Q: A tyrosine on one of the target's helices lies amid this site, touched by all three binding loops of a nanobody. The target is a bifunctional methyltransferase/endonuclease from Altarchaeum, or possibly one domain of it.

Target: MSEMEALFDFYEYVLKLTRQIPEGKISTYKELAIALGDEISARAVGTALNHNPTLIKIPCHRVIHSDGRIGGYKLGVEKKIALLEKEGFVIENKSKKEDAILKNFSDHVFRNFHSNYPLKEMKKFRMI

Starting nanobody: QVQLQESGGGLVQPGGSLRLSCAASGFTFSEVFNSWVRQAPGEGREWVSSIEANSDLTWYADSVKGRFTIARDNVKNTLYLLMDSLKSDDTAVYYCAKVVWTSDVRLQVYWGQGTQVTVSS

Folding the sequences together gives this model.
Amino acid sequence: MSEMEALFDFYEYVLKLTRQIPEGKISTYKELAIALGDEISARAVGTALNHNPTLIKIPCHRVIHSDGRIGGYKLGVEKKIALLEKEGFVIENKSKKEDAILKNFSDHVFRNFHSNYPLKEMKKFRMI
Amino acid sequence: QVQLQESGGGLVQPGGSLRLSCAASGFTFSEVFNSWVRQAPGEGREWVSSIEANSDLTWYADSVKGRFTIARDNVKNTLYLLMDSLKSDDTAVYYCAKVVWTSDVRLQVYWGQGTQVTVSS
Repeated sequence: MSEMEALFDFYEYVLKLTRQIPEGKISTYKELAIALGDEISARAVGTALNHNPTLIKIPCHRVIHSDGRIGGYKLGVEKKIALLEKEGFVIENKSKKEDAILKNFSDHVFRNFHSNYPLKEMKKFRMI
Repeated sequence: QVQLQESGGGLVQPGGSLRLSCAASGFTFSEVFNSWVRQAPGEGREWVSSIEANSDLTWYADSVKGRFTIARDNVKNTLYLLMDSLKSDDTAVYYCAKVVWTSDVRLQVYWGQGTQVTVSS
């Protein structure tokens, strides 16, 4: 049962960390995974963010790939790009919009998460 | 009102196979992940497997890895547990669980009634 509680907590904690990303900054799926625990996969973080029930207020549009690709968004990638551009980011378009690049993304990465979440059972999330 | 109905349990010999089903009915919530959990007589509940609601991500307890497969059929709105190479210590009541977001950004778990699996020679 602790394993299922860890999954339950994982989905909640992903959103709690995402809420900490300030306007004008972004973070990555990998940085969120690191903040949750070394055994958490970036892909598992991405799927959890796709379940975000409170878009904008929990700003999952500010979470991108560690190589600068925008990635997907629950309301579609065009909406994600629009939200990021409104926050002052420059997006270099590609033929597939999810592959669009946030220019100079490394200058804007937020890593200073506060995490007191004891996810002791997180090893299981590495088995993706 | 959400209802979960397990089926497919029964008596099987060691080494045998079973497929458990969990049919969902009622209005749909924003599902996050689905799970199978089992409870042997006189023991607490033991997590068996989980599957992400919108992806192919799966997780298994060490005791069932390589023997059990969790699957989802979105057309039938049904969760499955394919159990192979069954052992006597797999004997338990098996429950399905669906984890959903509520409208107030809280996770809620819906439980089925359980189906008995008995593995004995």

How should I read what follows?

A: The structures and binding effects are all computed, and none is measured. That tyrosine is target Tyr11. Edits are always to the binder, and numbering runs sequentially along each chain, with no antibody scheme.

Q: Binder Asp56 forms a salt bridge with target Arg43. Binder Trp101 lies against target Tyr11, Glu12, Leu15, His51 and Pro53, hydrogen-bonding to the His51 backbone. Is Asp56→Asn + Trp101→Tyr a gain or a loss for binding?

A: A predicted gain, so this design becomes the current lead. Tyr101 hydrogen-bonds to the backbone of target Tyr11 and still meets Leu15, His51 and Pro53. Asn56 has no steady partner, and binder Leu57 leaves target Arg43. The new hydrogen bond may help, but neither edit can be credited alone.

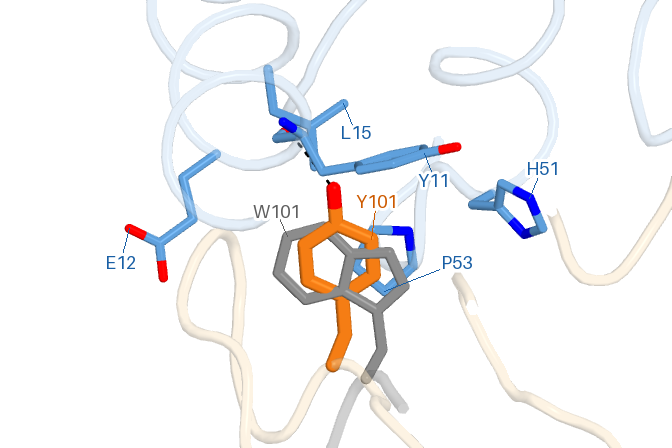
Trp101→Tyr beside target Tyr11, Leu15, His51 and Pro53, with the old side chain gray, the new one orange and target residues blue. Throughout, dashed lines are the polar contacts of just the one model drawn; some don't hold up in repeat predictions, and the text doesn't count them.

Q: Binder Glu31 hydrogen-bonds through its backbone to target His51. Does Glu31→Tyr sacrifice binding strength?

A: Yes, a great deal in the prediction. No reliable bound arrangement emerges. Tyrosine has the same backbone, so the contacts do not explain this.

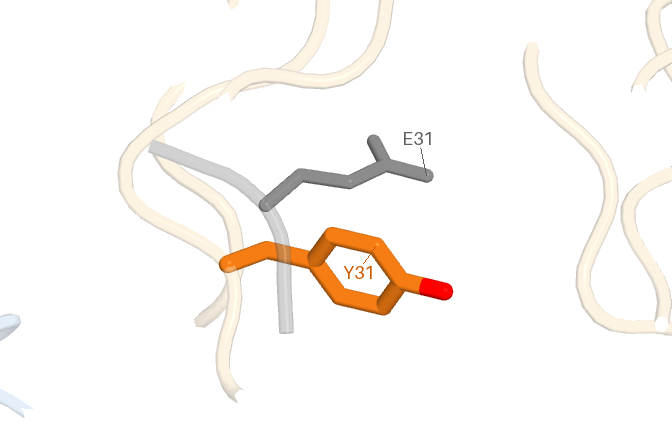
Glu31→Tyr, with no target residue near enough to draw.

Q: Binder Leu57 now has no steady contact, and Tyr101 bonds to target Tyr11. What is the net effect of Leu57→Phe + Tyr101→Trp?

A: A net loss in modelled binding. Phe57 finds no lasting partner, while Trp101 bonds to the backbone of target His51 again. Giving up the tyrosine's hydrogen bond may be the cost, though both edits are in play.

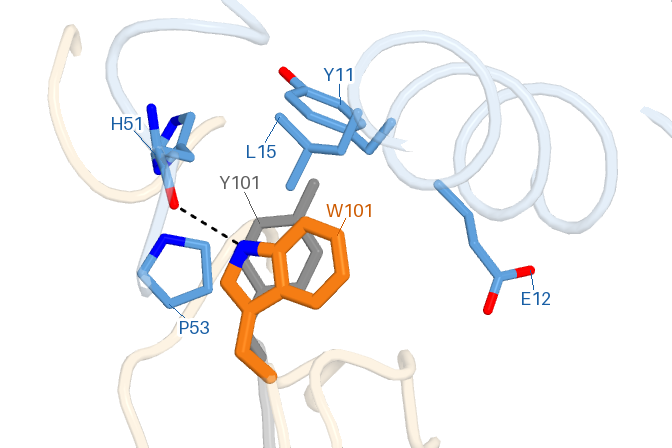
Tyr101→Trp among target Tyr11, Glu12, Leu15, His51 and Pro53.

Q: Binder Phe33 nestles among target Met4, Leu7, Phe8 and Tyr11. Binder Glu52 hydrogen-bonds to target Tyr11 and His51 and touches Thr47. After Phe33→Gly + Glu52→Pro, does binding go down?

A: Yes, predicted binding falls steeply, and the binder cannot be placed with confidence. Glycine removes an aromatic ring and proline a hydrogen-bonding side chain, so either could be responsible.

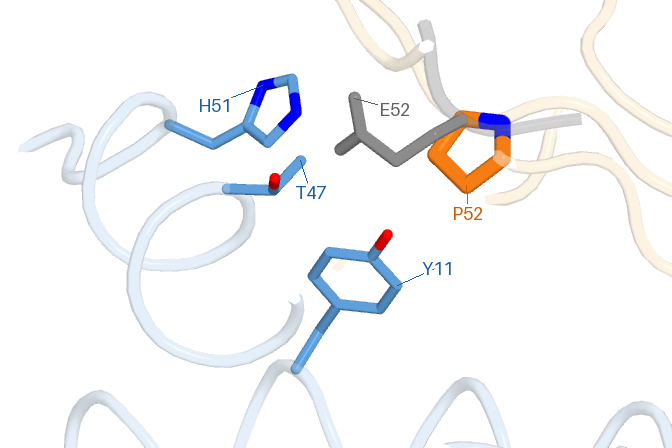
Glu52→Pro, overlaid on the earlier pose, near target Tyr11, Thr47 and His51.

Q: Binder Val32 touches target Tyr11 and His51, next to binder Phe33 in its hydrophobic patch. With Val32→Ile + Phe33→Glu, is binding increased, decreased or unchanged?

A: Greatly decreased, as computed, with no convincing complex. A charge in that patch is probably costly, although the bulkier isoleucine may contribute.

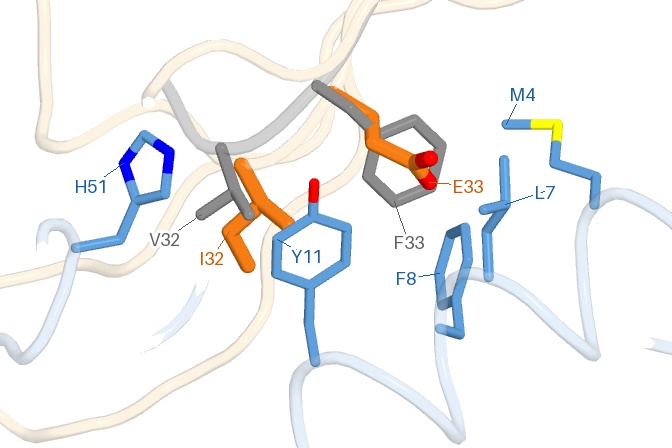
Val32→Ile + Phe33→Glu, overlaid on the earlier pose, with target Met4, Leu7, Phe8, Tyr11 and His51.

Q: Binder Val105 rests against target Leu15, Lys16 and Ile58. Does Val105→Gly leave affinity intact?

A: No, predicted affinity drops sharply. Gly105 only grazes target Leu15 and Pro53, and binder Val109 loses target Met4. Valine likely supplies nonpolar contact and steadies the third binding loop, CDR3.

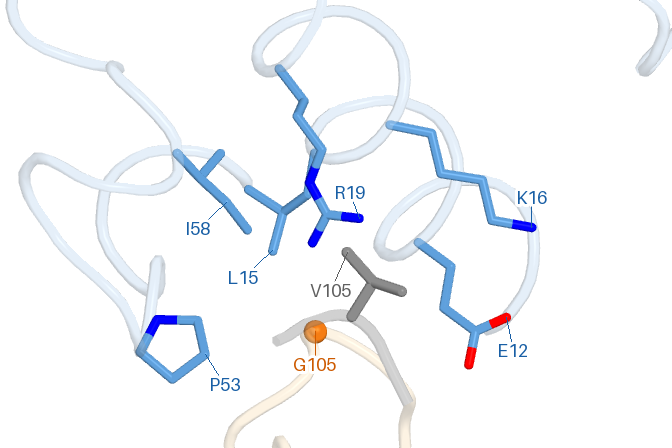
Val105→Gly near target Leu15, Lys16, Pro53 and Ile58.

Q: Binder Glu31 has its backbone bond to target His51, and binder Leu57 lacks a steady partner. Is Glu31→Arg + Leu57→His a gain or a loss?

A: A large predicted loss, leaving the binder's position uncertain. This again suggests that Glu31 matters, but the contacts offer no reason and the histidine may share the blame.

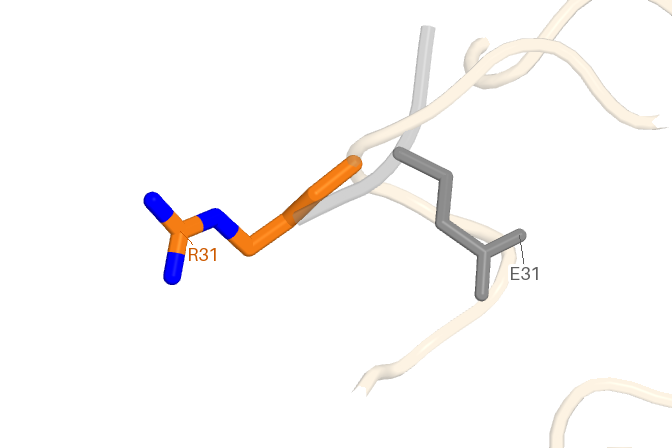
Glu31→Arg, overlaid on the earlier pose, with no target residue close enough to show.

Q: Binder Leu107 contacts target Phe8 and Glu12, with a backbone hydrogen bond to the latter. Does Leu107→Ile sacrifice binding strength?

A: Yes, expected strength falls heavily, and no dependable pose appears. Isoleucine is just as large but branches nearer the backbone, which may spoil a close fit.

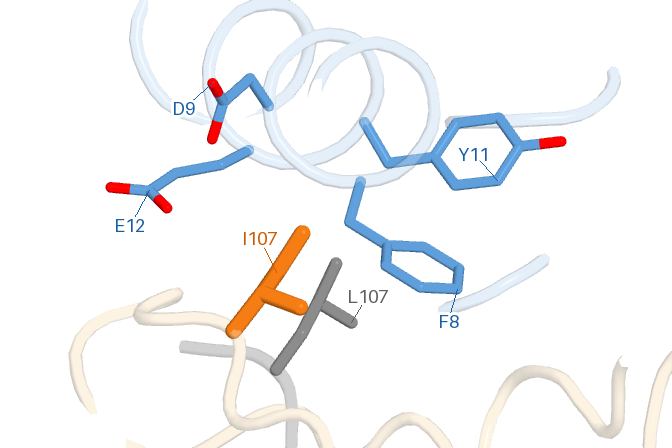
Leu107→Ile beside target Phe8, Asp9, Tyr11 and Glu12.

Q: Binder Trp59 lies against target Leu7, Phe125 and Met127. What is the net effect of Trp59→Arg?

A: A net loss in computed binding. Arg59 merely brushes target Leu7, Tyr11 and Met127, and binder Glu52 stops packing against target His51. A flexible, charged chain seems a poor substitute for a broad ring on this greasy surface.

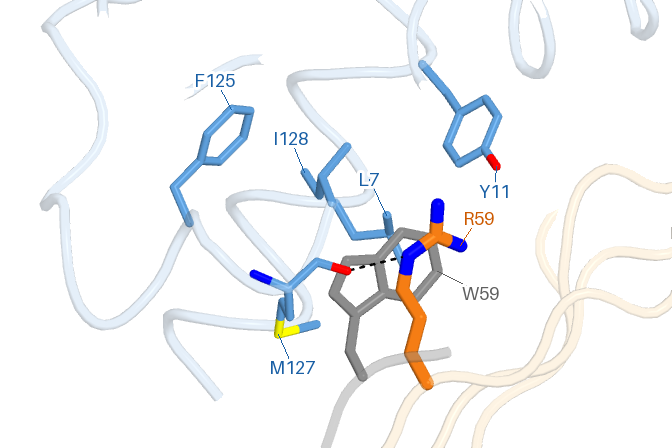
Trp59→Arg with target Leu7, Tyr11, Phe125 and Met127.

Q: Binder Glu52 hydrogen-bonds to target Tyr11 and His51. After Glu52→Phe, does binding go down?

A: Yes, far down in the prediction, with no trustworthy placement. Phenylalanine cannot make those side-chain bonds, and its ring may crowd the site.

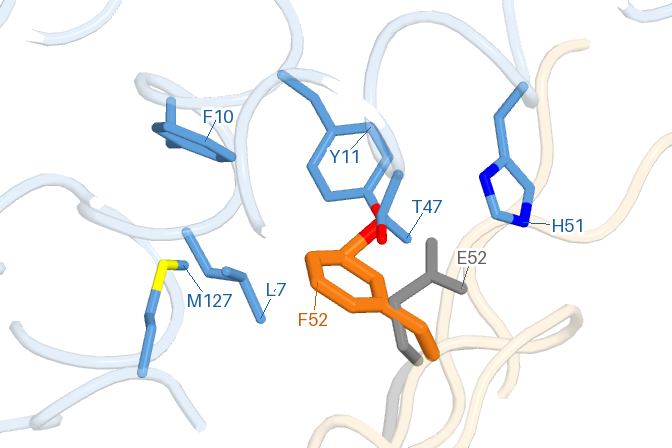
Glu52→Phe among target Leu7, Tyr11, Thr47 and His51.

Q: Binder Ser35 touches target Met4, while binder Tyr101 bonds to target Tyr11 and meets Leu15, His51 and Pro53. How would you classify binding after Ser35→Ile + Tyr101→Arg?

A: Strongly decreased, as modelled, and the complex is unresolved. Crowding at position 35 or losing the ring at 101 could each account for it.

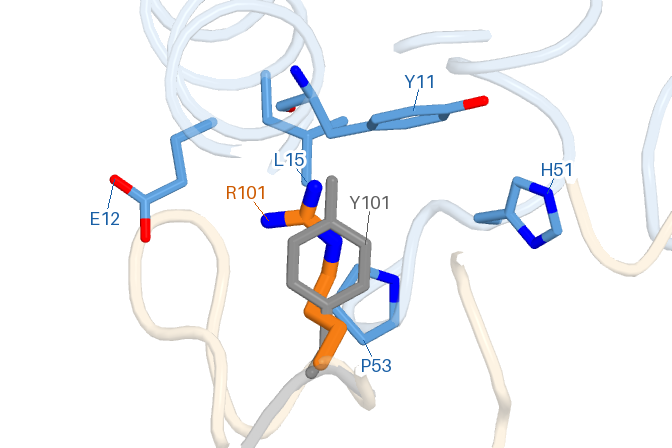
Tyr101→Arg, overlaid on the earlier pose, near target Tyr11, Leu15, His51 and Pro53.

Q: In the current lead, Glu31 still bonds to target His51, and binder Leu57 has no steady contact. Does Glu31→Gly + Leu57→Phe leave affinity intact?

A: No, expected affinity plunges, without a credible bound pose. Every design replacing Glu31 so far fares badly, perhaps because it supports the shape of its loop.

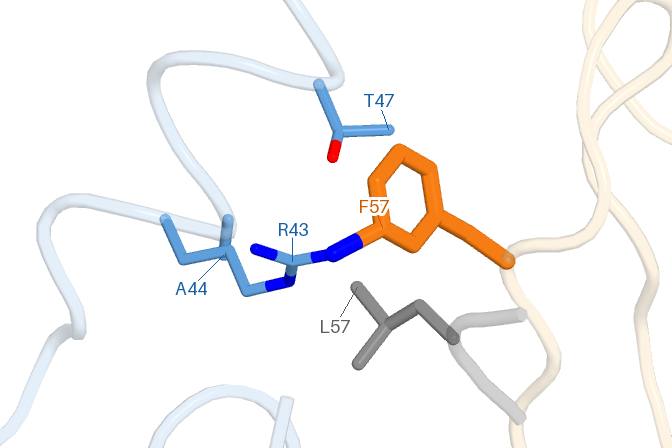
Leu57→Phe beside target Arg43, Ala44 and Thr47.

Q: Binder Leu107 sits against target Phe8 and bonds through its backbone to target Glu12. Is Leu107→Pro a gain or a loss?

A: A large computed loss, with no clear docking position. Proline restricts the backbone and lacks its amide hydrogen. Since isoleucine also fares badly, leucine's particular shape probably matters too.

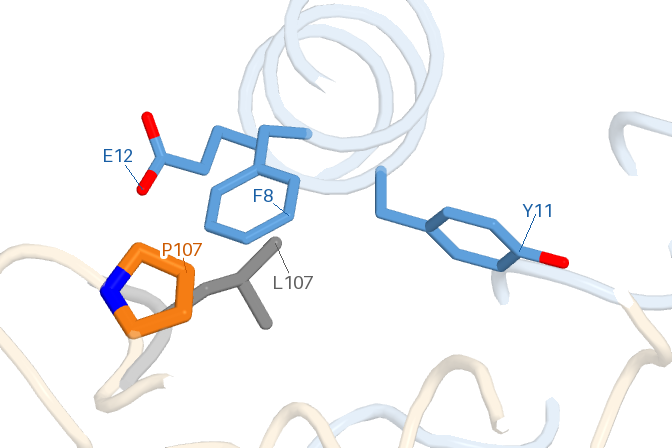
Leu107→Pro, overlaid on the earlier pose, with target Phe8, Tyr11 and Glu12.

Q: Binder Leu57 holds nothing steadily on the target. Does Leu57→Phe alone sacrifice binding strength?

A: No, predicted strength improves, and this design becomes the current lead. Phe57 settles against target Arg43, Ala44 and Thr47, though binder Glu52 no longer packs against target Tyr11. The larger ring plausibly reaches surface that leucine misses. The earlier losses with Phe57 therefore seem to stem from the accompanying edits at 101 and 31, or from the combinations.

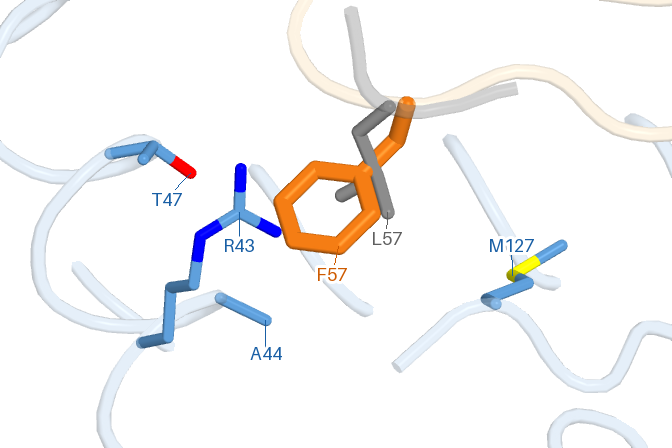
Leu57→Phe with target Arg43, Ala44, Thr47 and Met127.

Q: Binder Tyr101 bonds to target Tyr11 and lies against it, Leu15, His51 and Pro53. Binder Val105 touches target Leu15 and Lys16. What is the net effect of Tyr101→Trp + Val105→Gly?

A: A large net loss in predicted binding. Trp101 meets target Leu15, Asn52 and Pro53, while Gly105 scarcely reaches target Leu55. Binder Asp104 loses its salt bridge to target Arg19, and binder Trp47 and Phe57 lose target Met1 and Thr47, respectively. The glycine is damaging alone, so it may explain much of this.

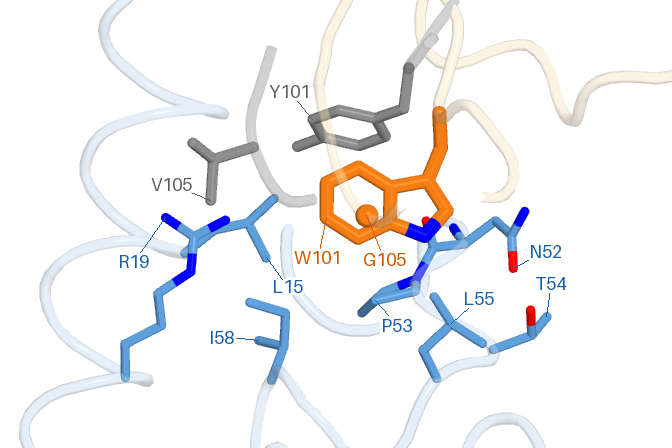
Tyr101→Trp + Val105→Gly near target Leu15, Arg19, Asn52, Pro53 and Leu55.

Q: Binder Tyr101 has those same contacts, and binder Ser103 just skims target Pro53. After Tyr101→Leu + Ser103→Met, does binding go down?

A: Yes, modelled binding drops greatly, and no pose is convincing. Leucine lacks tyrosine's ring and hydroxyl, a plausible cause, but the methionine's part cannot be separated.

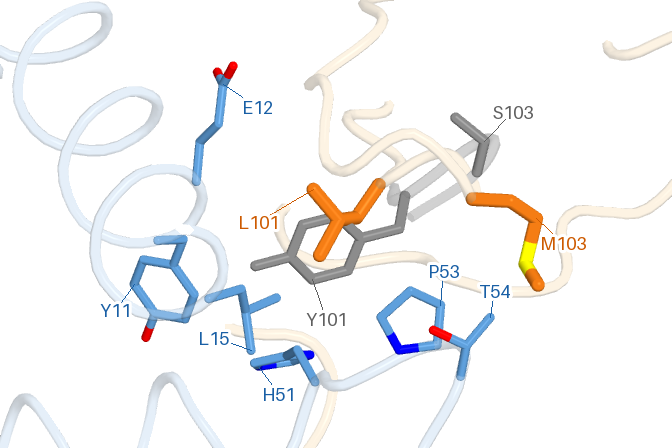
Tyr101→Leu + Ser103→Met among target Tyr11, Leu15, His51, Pro53 and Thr54.

Q: Which design is best overall?

A: The one carrying Asp56→Asn + Leu57→Phe + Trp101→Tyr. It is predicted to bind far better than the start, with moderate confidence in its interface.

Final sequence: QVQLQESGGGLVQPGGSLRLSCAASGFTFSEVFNSWVRQAPGEGREWVSSIEANSNFTWYADSVKGRFTIARDNVKNTLYLLMDSLKSDDTAVYYCAKVVYTSDVRLQVYWGQGTQVTVSS

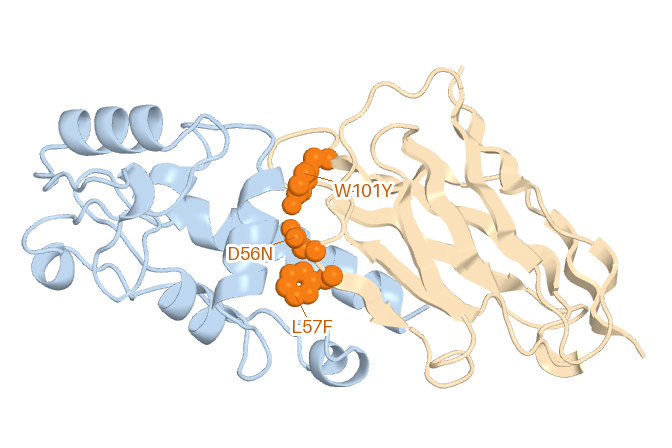
The whole final complex, with the target pale blue, the binder pale orange and side chains that differ from the start as orange spheres.

Q: What does this target want from a binder?

A: The predictions favor hydrophobic cover for target Met4, Leu7, Phe8 and Leu15, supplied by binder residues including aromatic Phe33 and Trp59 and aliphatic Val105 and Leu107. They also favor Phe57 against the target helix bearing Arg43 and Thr47. The preferred polar anchors are binder Tyr101, bonding to the backbone of target Tyr11, and binder Glu52, bonding to target His51. Support for Phe33 and Tyr101 comes only from combined edits, and the contribution of Asn56 is unknown.

They disfavor putting charge on the hydrophobic patches, stripping the side chain from binder position 105, reshaping Leu107 or placing a nonpolar ring at 52. They also favor keeping binder Glu31, although its contacts do not reveal why.